# Reading a minibinder interface on RPABC3

The target is RPABC3 from Ochrophyta, a subunit shared by RNA polymerases I, II and III. The sequence used may cover just one domain.

Target sequence: MATATSARVTLFEDIFEITHLNPEGKKFDLVNRLSATGTTFECDLLLDYNCQIYSLLEGEKMTLVLASTLNLDGTPDDHTSYNPATSHNNELTLADNYEYVMHGRVFDVSYKKDGVVVIAISFGGLLCRLTGDQRHLSSVLPDMRLYVLIKKD

Starting minibinder, 63 residues: QSFFRDIIIIFDDGDDDDDAETITIVLRLKDGRRLRRRGTSEGFDPETHQELLEELLEEAESQ

Here is the predicted structure of the unmutated complex.
């Protein structure tokens, strides 16, 4: 069973349509908060991101991946620092396929009735909150270190 | 305004559960440079994130 799943590197993947930017007002010049809805799994996303460096607009679609490792062969990474070998050895990582990458830690996983889960992740102080069906989010565990990887469609 | 290839924000707490939560922001520029800054963060702290990013952007523009 485990050998048939594709989830060992990828913990979650969907295309999100951005519905609002800064729905409660913009509080920081360099950080936006977006809300978005997943097109496949209909998860709700609230995401803080660096808007000075990466542009996202209401109505755009983005691919969002949560991954436990950047290694393409699926081997665990140590999560202690960004591996400089990816720049010096011509080794490809998962990050090379994406435009915006953050590393963080799962801050909270709250299970609700009816199989809904609310996951809060801190990416260096920036919020990522996913709300959706636990069957699609069950690989995301409390206190887990992981990456979010984003590219525009 | 942006000439960055990608943004990698690394939550580098060492390998110790009790370490202060460290963030490292790494910017890869289209010209091949890599710039980084480290700071300490707890939980959800966009202010600290913004301060580190401001330093990186100033360095990118001064070079």
């Amino acid at each position: 069973m485990a050998t048939a799943t594709s989830a060992r590197v990828t913990l979650f993947e969907d295309i999100f349509e951005i519905t609002h930017l800064n729905p409660e007002g913009k509080k920081f010049d360099l950080v936006n908060r977006l809300s978005a809805t997943g097109t496949t799994f209909e998860c709700d996303l609230l995401l803080d991101y660096n808007c000075q460096i990466y542009s996202l607009l209401e109505g755009e679609k983005m691919t969002l991946v949560l991954a436990s490792t950047l290694n393409l062969d699926g081997t665990p990474d140590d999560h202690t620092s960004y591996n400089p070998a990816t720049s010096h050895n011509n080794e490809l990582t998962l990050a090379d396929n994406y435009e915006y990458v953050m590393h963080g830690r799962v801050f909270d996983v709250s299970y609700k009735k009816d199989g809904v889960v609310v996951i809060a992740i801190s990416f260096g102080g920036l919020l990522c909150r996913l709300t959706g069906d636990q069957r699609h989010l069950s690989s995301v565990l409390p206190d887990m270190r992981l990456y979010v990887l984003i590219k525009k469609d | 305004q942006s000439f960055f290839r990608d943004i990698i924000i690394i939550f580098d707490d060492g390998d110790d559960d009790d370490d202060a939560e460290t963030i490292t922001i790494v910017l890869r520029l289209k010209d091949g440079r890599r710039l980084r800054r480290r700071g300490t963060s707890e939980g959800f702290d966009p202010e600290t994130h913004q301060e580190l990013l401001e330093e990186l952007l100033e360095e990118a523009e001064s070079q």

The binder's first strand pairs with the target's strand at V101. Its helix lies against target F28, L30 and I53, and the preceding loop sits near target G125. Every structure and binding outcome here is a prediction, with no experimental measurement behind it.

Each step mutates the binder and is compared with the baseline, the best design so far. Residues belong to the binder unless marked as the target's.

## Step 1: Q1N, D12L, E47K

What happens when a first-strand aspartate turns hydrophobic, alongside a shorter N-terminal amide and a charge reversal in the helix?

Result: By the model, binding is about as likely as before. L12 gains packing against target S81, Y82 and H103, while N1 loses the hydrogen bond to target Q52's backbone. K47 still touches target F28. Gain and loss may cancel, and the baseline stays.

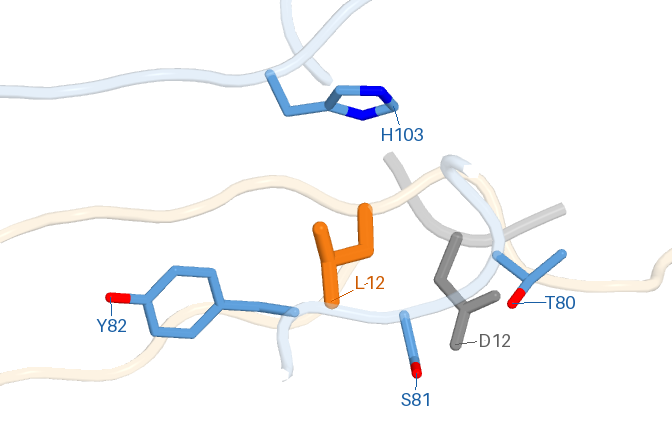
D12L near target S81, Y82 and H103, with the old side chain gray, the new one orange and target residues blue. Here and below, any dashes link polar atoms that lie close in one sampled model; the text follows the consensus of the predictions, so the two can differ.

## Step 2: D12Q, E54I

How does a neutral amide do at position 12, paired with a hydrophobic helix residue?

Result: The predicted chance of binding holds level, so the baseline stands. Q12 hydrogen-bonds to target S122, but I9 loses its backbone pairing with target V101. I54 meets target L30 just as the glutamate did.

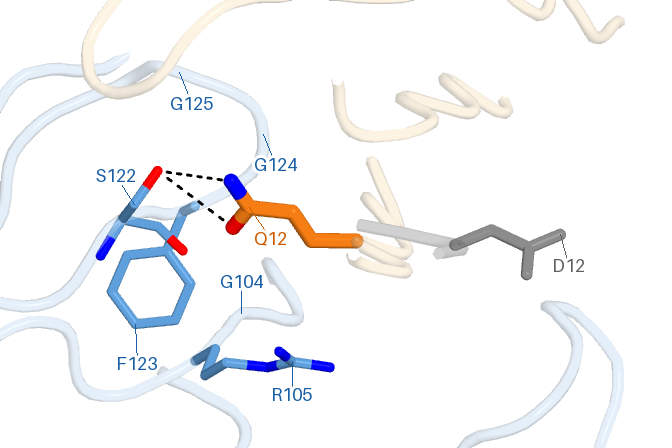
D12Q near target R105, S122 and F123.

## Step 3: L53A, S62D

Does it matter if a helix leucine shrinks and the tail turns more acidic?

Result: The model sees no real difference, and neither mutation is kept. The binder shifts, with A53 retaining target I53 but losing target L30 and N50. Position 62 stays off the interface. Leucine's bulk seems dispensable here.

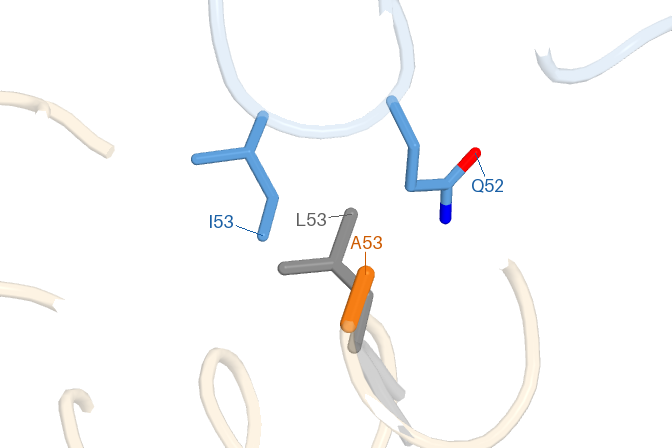
L53A near target Q52 and I53.

## Step 4: I8L, G14Q, D45Q

What follows from reshaping a strand residue and placing glutamine in two loops?

Result: This design is about as likely to bind, by the model, and the baseline remains. L8 only grazes target E99 and V101, as Q14 does target R105 and R145. Position 45 loses its backbone pairing with target G125 at no evident net cost.

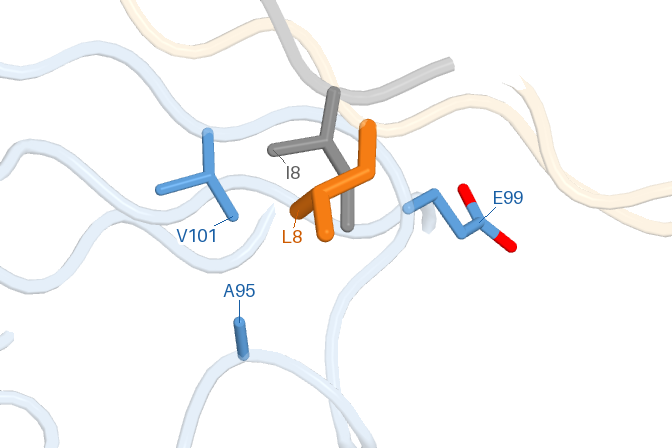
I8L near target A95, E99 and V101.

## Step 5: P46V, L53T

How do two small, branched side chains fare in the helix?

Result: The model makes binding more likely, and this becomes the baseline. V46 keeps proline's contact with target F28. T53 hydrogen-bonds to target N50, which leucine could only lean on, and packs against target Q52 and I53. The binder repositions, bringing I9 onto target Y100. Threonine's hydroxyl plausibly helps, though the mutations are not tested separately.

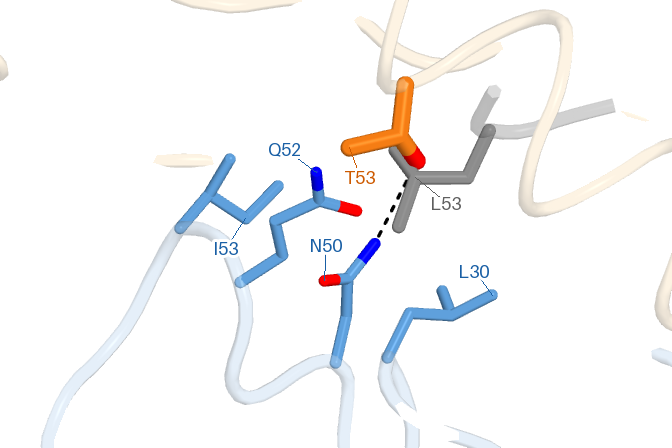
L53T near target L30, N50, Q52 and I53.

## Step 6: I9L, F44Y

What do an isomer swap in the strand and an added hydroxyl in the loop do?

Result: Binding becomes less likely, by the model, so both are dropped. In a shifted pose, L9 leaves target Y100 and M102 for other neighbours and loses backbone pairing with target H103. Y44 scarcely reaches target G125. Isoleucine's branching near the backbone favors strands, which may matter here.

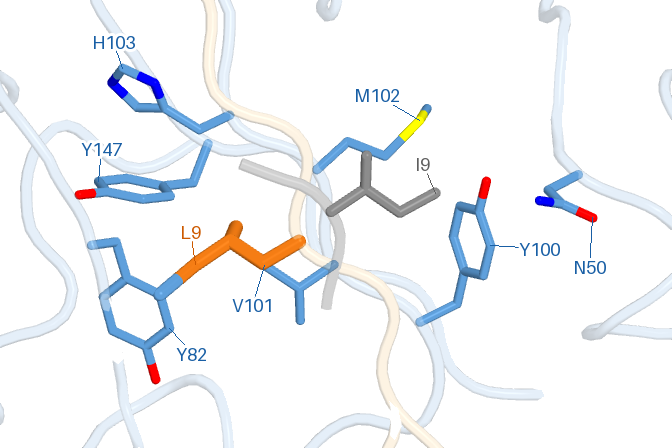
I9L near target Y100, V101, M102 and H103.

## Step 7: F4L, I7V

What comes of trimming two hydrophobic residues near the N-terminus?

Result: The design is far more likely to bind, by the model, and takes over as baseline. V7 gives up target Y54 but keeps packing on target I53 and Y100, and pairing with target E99 and V101. L4 only brushes target I53. Further along, F11 now pairs backbones with target H103, and F44 reaches target F28. Smaller side chains may let the strand seat better.

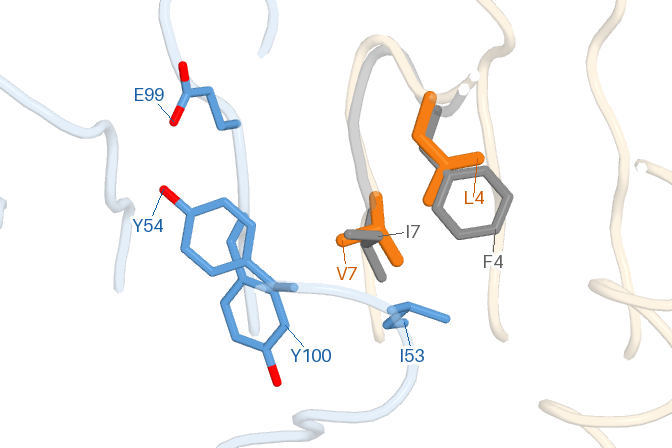
I7V and F4L near target I53, Y54, E99 and Y100.

## Step 8: D13P, H49N, Q50E

How does a loop proline combine with two polar swaps in the helix?

Result: Predicted binding is far less likely, and the baseline holds. P13 touches target R145 but cannot replace aspartate's salt bridges to target R105 and R145. N49 loses histidine's hydrogen bond to target N50 and its packing on target L30. E50 trades a hydrogen bond with target Q52 for contact with target L30. Several losses could contribute.

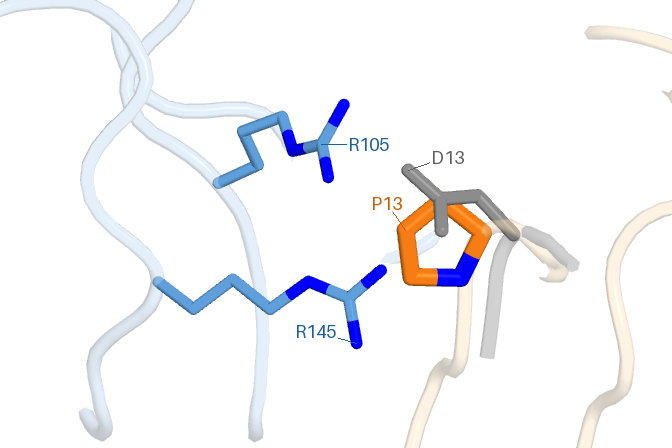
D13P near target R105 and R145.

## Step 9: Q1T, I9W, F44L

What if the strand gains a large ring, the loop loses one, and the N-terminus takes threonine?

Result: The model rates this far less likely to bind, and it is set aside. W9 reaches target N50 and L126 but leaves target Y100. The pose moves and F11 unpairs from target H103, suggesting that tryptophan is too bulky. L44 loses target F28 and L126, while T1 loses target Q52 and I53.

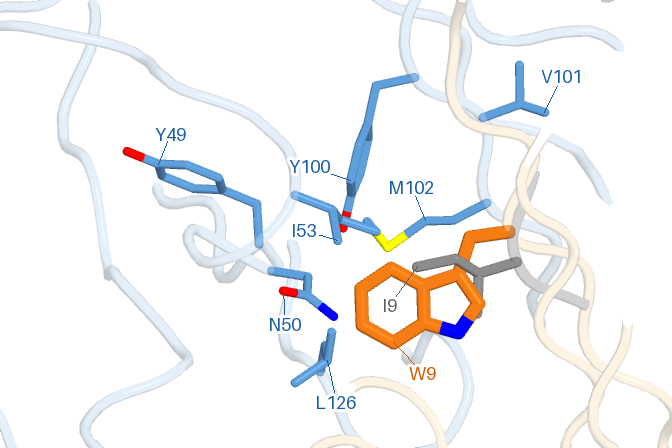
I9W near target N50, Y100, M102 and L126.

## Step 10: D12R, F44E, Q50F

What is the effect of a reversed strand charge, an acidic loop residue and an aromatic helix residue?

Result: The modelled chance of binding falls sharply, leaving the baseline in place. E44 loses all of phenylalanine's packing on target F28, G125 and L126, a nonpolar patch probably ill-suited to a carboxylate. The binder shifts and V7 unpairs from target V101. R12 is peripheral, and F50 rests on target L30.

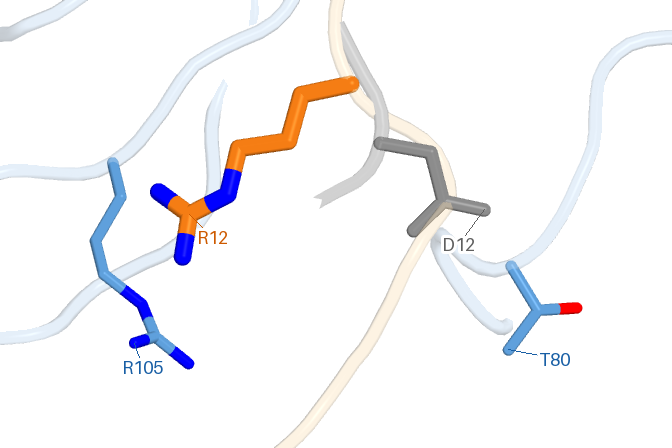
D12R near target T80 and R105.

## Step 11: F11L, F44W

How does the design respond when one phenylalanine shrinks and another grows?

Result: It is much less likely to bind, by the model, and is discarded. L11 loses packing on target F123 and keeps a backbone hydrogen bond to target H103 in place of the full pairing. W44 spreads onto target F107, S122 and L127 but leaves target F28, while V46 and H49 lose target L30. A larger footprint need not mean a better fit.

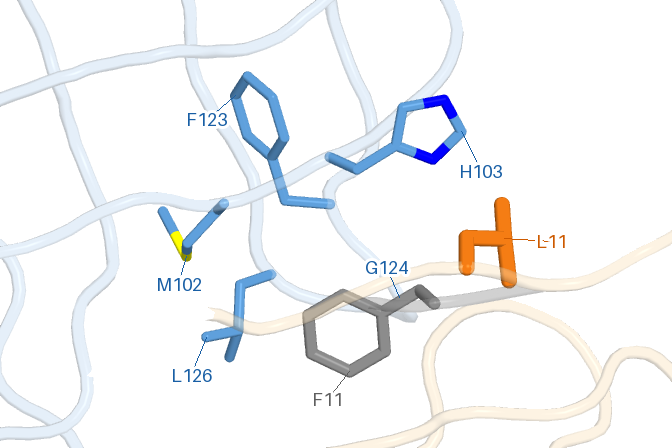
F11L near target H103, F123 and G124.

## Step 12: V7H, F11T

What do two polar side chains do in the first strand?

Result: Binding is far less likely in the prediction, so the baseline stays. H7 abandons target I53 and Y100 and hydrogen-bonds to target A95's backbone. T11 leaves target F123 and G124. I8 now pairs with target V101 in V7's place, suggesting that the strand slips without its hydrophobic anchors.

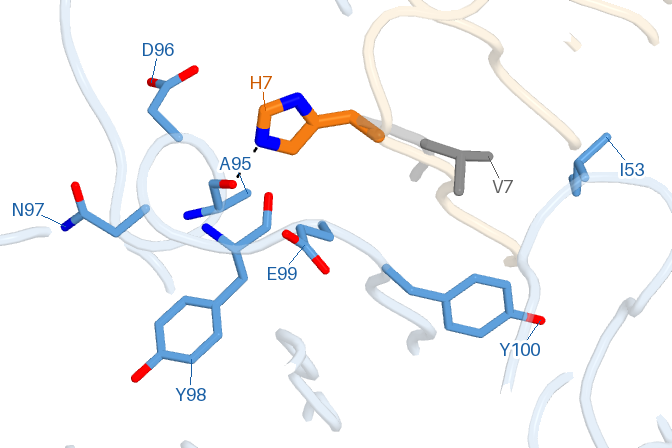
V7H near target I53, A95, E99 and Y100.

## Step 13: F11Q, F44Y

What happens when both of these phenylalanines become more polar?

Result: By the model, the variant is far less likely to bind, and it is not kept. Q11 retains target G124 but loses target F123 and the pairing with target H103. In the altered pose, Y44 has no lasting contact. Both sites appear to prefer a plain phenyl ring.

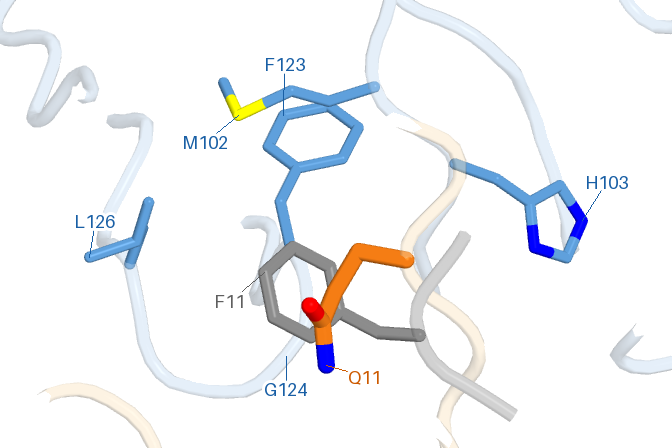
F11Q near target H103, F123 and G124.

## Step 14: L4I, D6Q, Q50E

What follows when the strand loses an acid, the helix gains one, and a leucine becomes isoleucine?

Result: The model finds this more likely to bind, making it the baseline. D6 sat near target D96, a like charge, whereas neutral Q6 hydrogen-bonds to the backbone of target A95 and Y98. I4 packs more fully on target I53, and E50 swaps target Q52 for L30. Relieved repulsion is a plausible contributor. Q50E also appeared in step 8, so it is probably not the main cause of that drop.

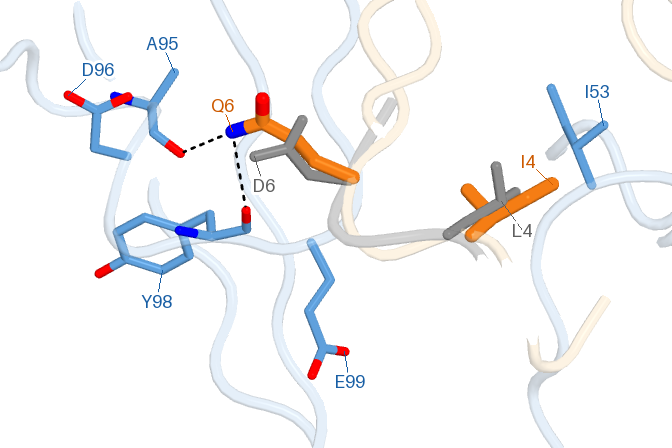
D6Q and L4I near target I53, A95, D96 and Y98.

## Step 15: V26I, H49N, E54R

How does a larger second-strand residue fare alongside two polar changes in the helix?

Result: Binding is predicted to be less likely, and the baseline is unchanged. N49 keeps target L30 but again loses the hydrogen bond to target N50, perhaps for lack of reach. I26 leaves target P84 and merely skims target Y82. Position 54 makes no stable contact either way.

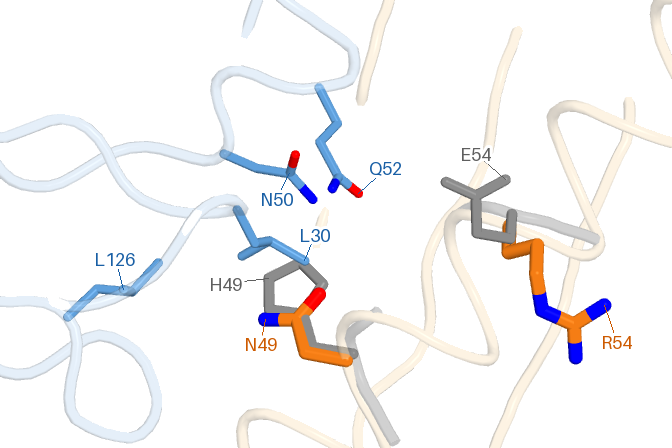
H49N and E54R near target L30, N50 and Q52.

## Step 16: F11L, L27F, R36K

What if a ring moves from the first strand to the second, while the third takes a lysine?

Result: The model's likelihood of binding drops steeply, and all three are dropped. F27 gains packing on target I53, and K36 loses only glancing contacts with target N83 and A85. L11 repeats its losses at target F123 and H103, making it the likeliest cause.

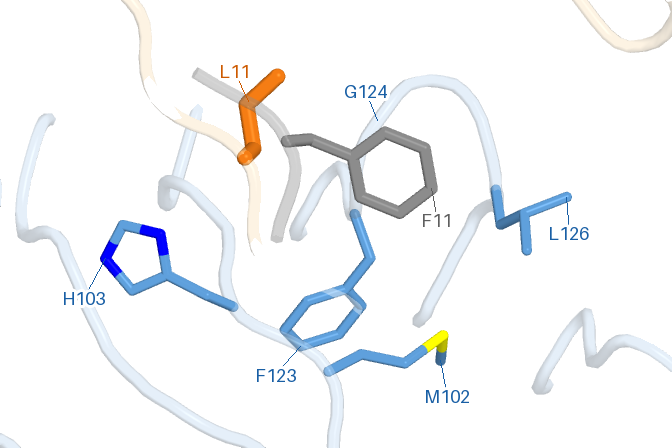
F11L near target H103, F123 and G124.

## Step 17: D31N, S62R

What does a more positive charge in a loop and the tail do?

Result: This design is less likely to bind, by the model, so the baseline stands. Neither position steadily touches the target before or after. F11 loses target F123, V26 loses target P84 and F44 loses target L126, but the contacts do not reveal why.

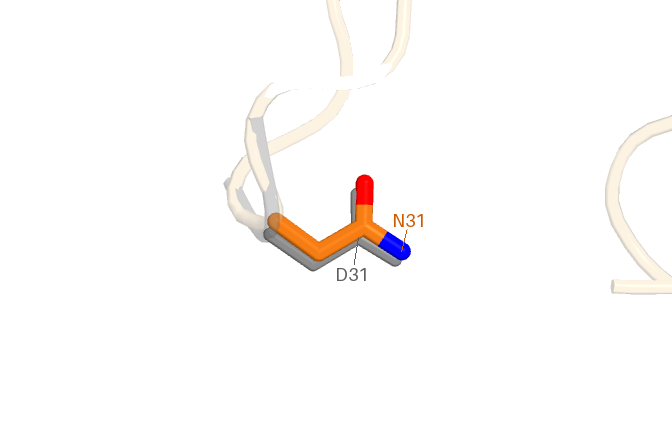
D31N, with no target residue close enough to draw.

## Step 18: Q1N, D13P

How does the loop proline behave with an N-terminal asparagine?

Result: The prediction makes binding less likely, and neither is retained. N1 gains a hydrogen bond to target Q52's backbone, but P13 again forfeits the salt bridges to target R105 and R145. Those arginines seem to want an acidic partner.

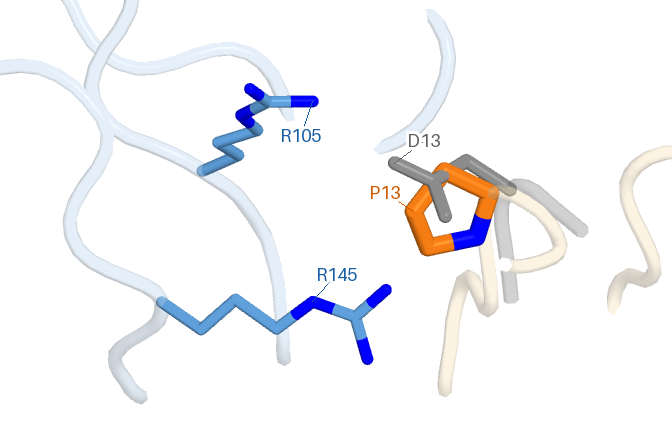
D13P near target R105 and R145.

## Step 19: I9F, I10V, V26A

What comes of enlarging one strand residue and trimming two others?

Result: Binding is less likely, by the model, and the baseline holds. F9 keeps isoleucine's contacts and adds target N50, but H49 loses its hydrogen bond to that residue, possibly through crowding. V10 loses target Y82 and hardly meets target H103, while A26 loses target P84.

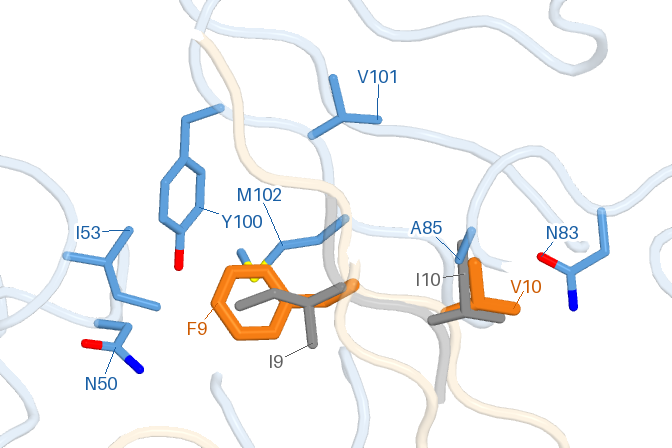
I9F and I10V near target N50, Y100, V101 and M102.

## What this target wants

The best design comes from step 14 and carries F4I, D6Q, I7V, P46V, Q50E and L53T. By the model, it is far more likely to bind than the start, and its interface is confidently predicted.

Final sequence: QSFIRQVIIIFDDGDDDDDAETITIVLRLKDGRRLRRRGTSEGFDVETHEELTEELLEEAESQ

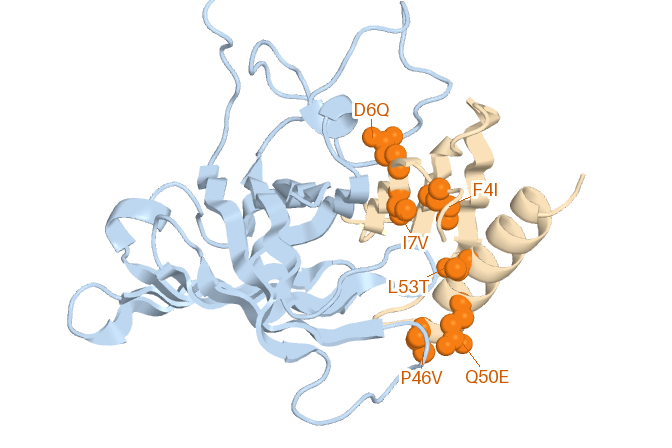
The final complex, with the target pale blue, the binder pale orange and side chains that differ from the start as orange spheres.

The predictions favor a first strand paired with target E99, V101 and H103. It carries branched hydrophobic residues at positions 7 to 10, with valine at 7 and isoleucine at 9, followed by F11 against target F123. At its ends, they favor I4 on target I53, a neutral hydrogen-bonding residue at 6 near target D96, and acids at 13 and 15 facing target R105 and R145.

Elsewhere, the model prefers V26 on target P84, F44 on target F28 and L126, and H49 and a small, polar T53 bonding to target N50. V46, E50 and L57 complete the helix's packing.

The predictions argue against replacing F11 or F44, enlarging position 9, making position 7 polar, or removing the charge at 13. Because every step combines mutations, these preferences are inferences, strongest where the same loss recurs.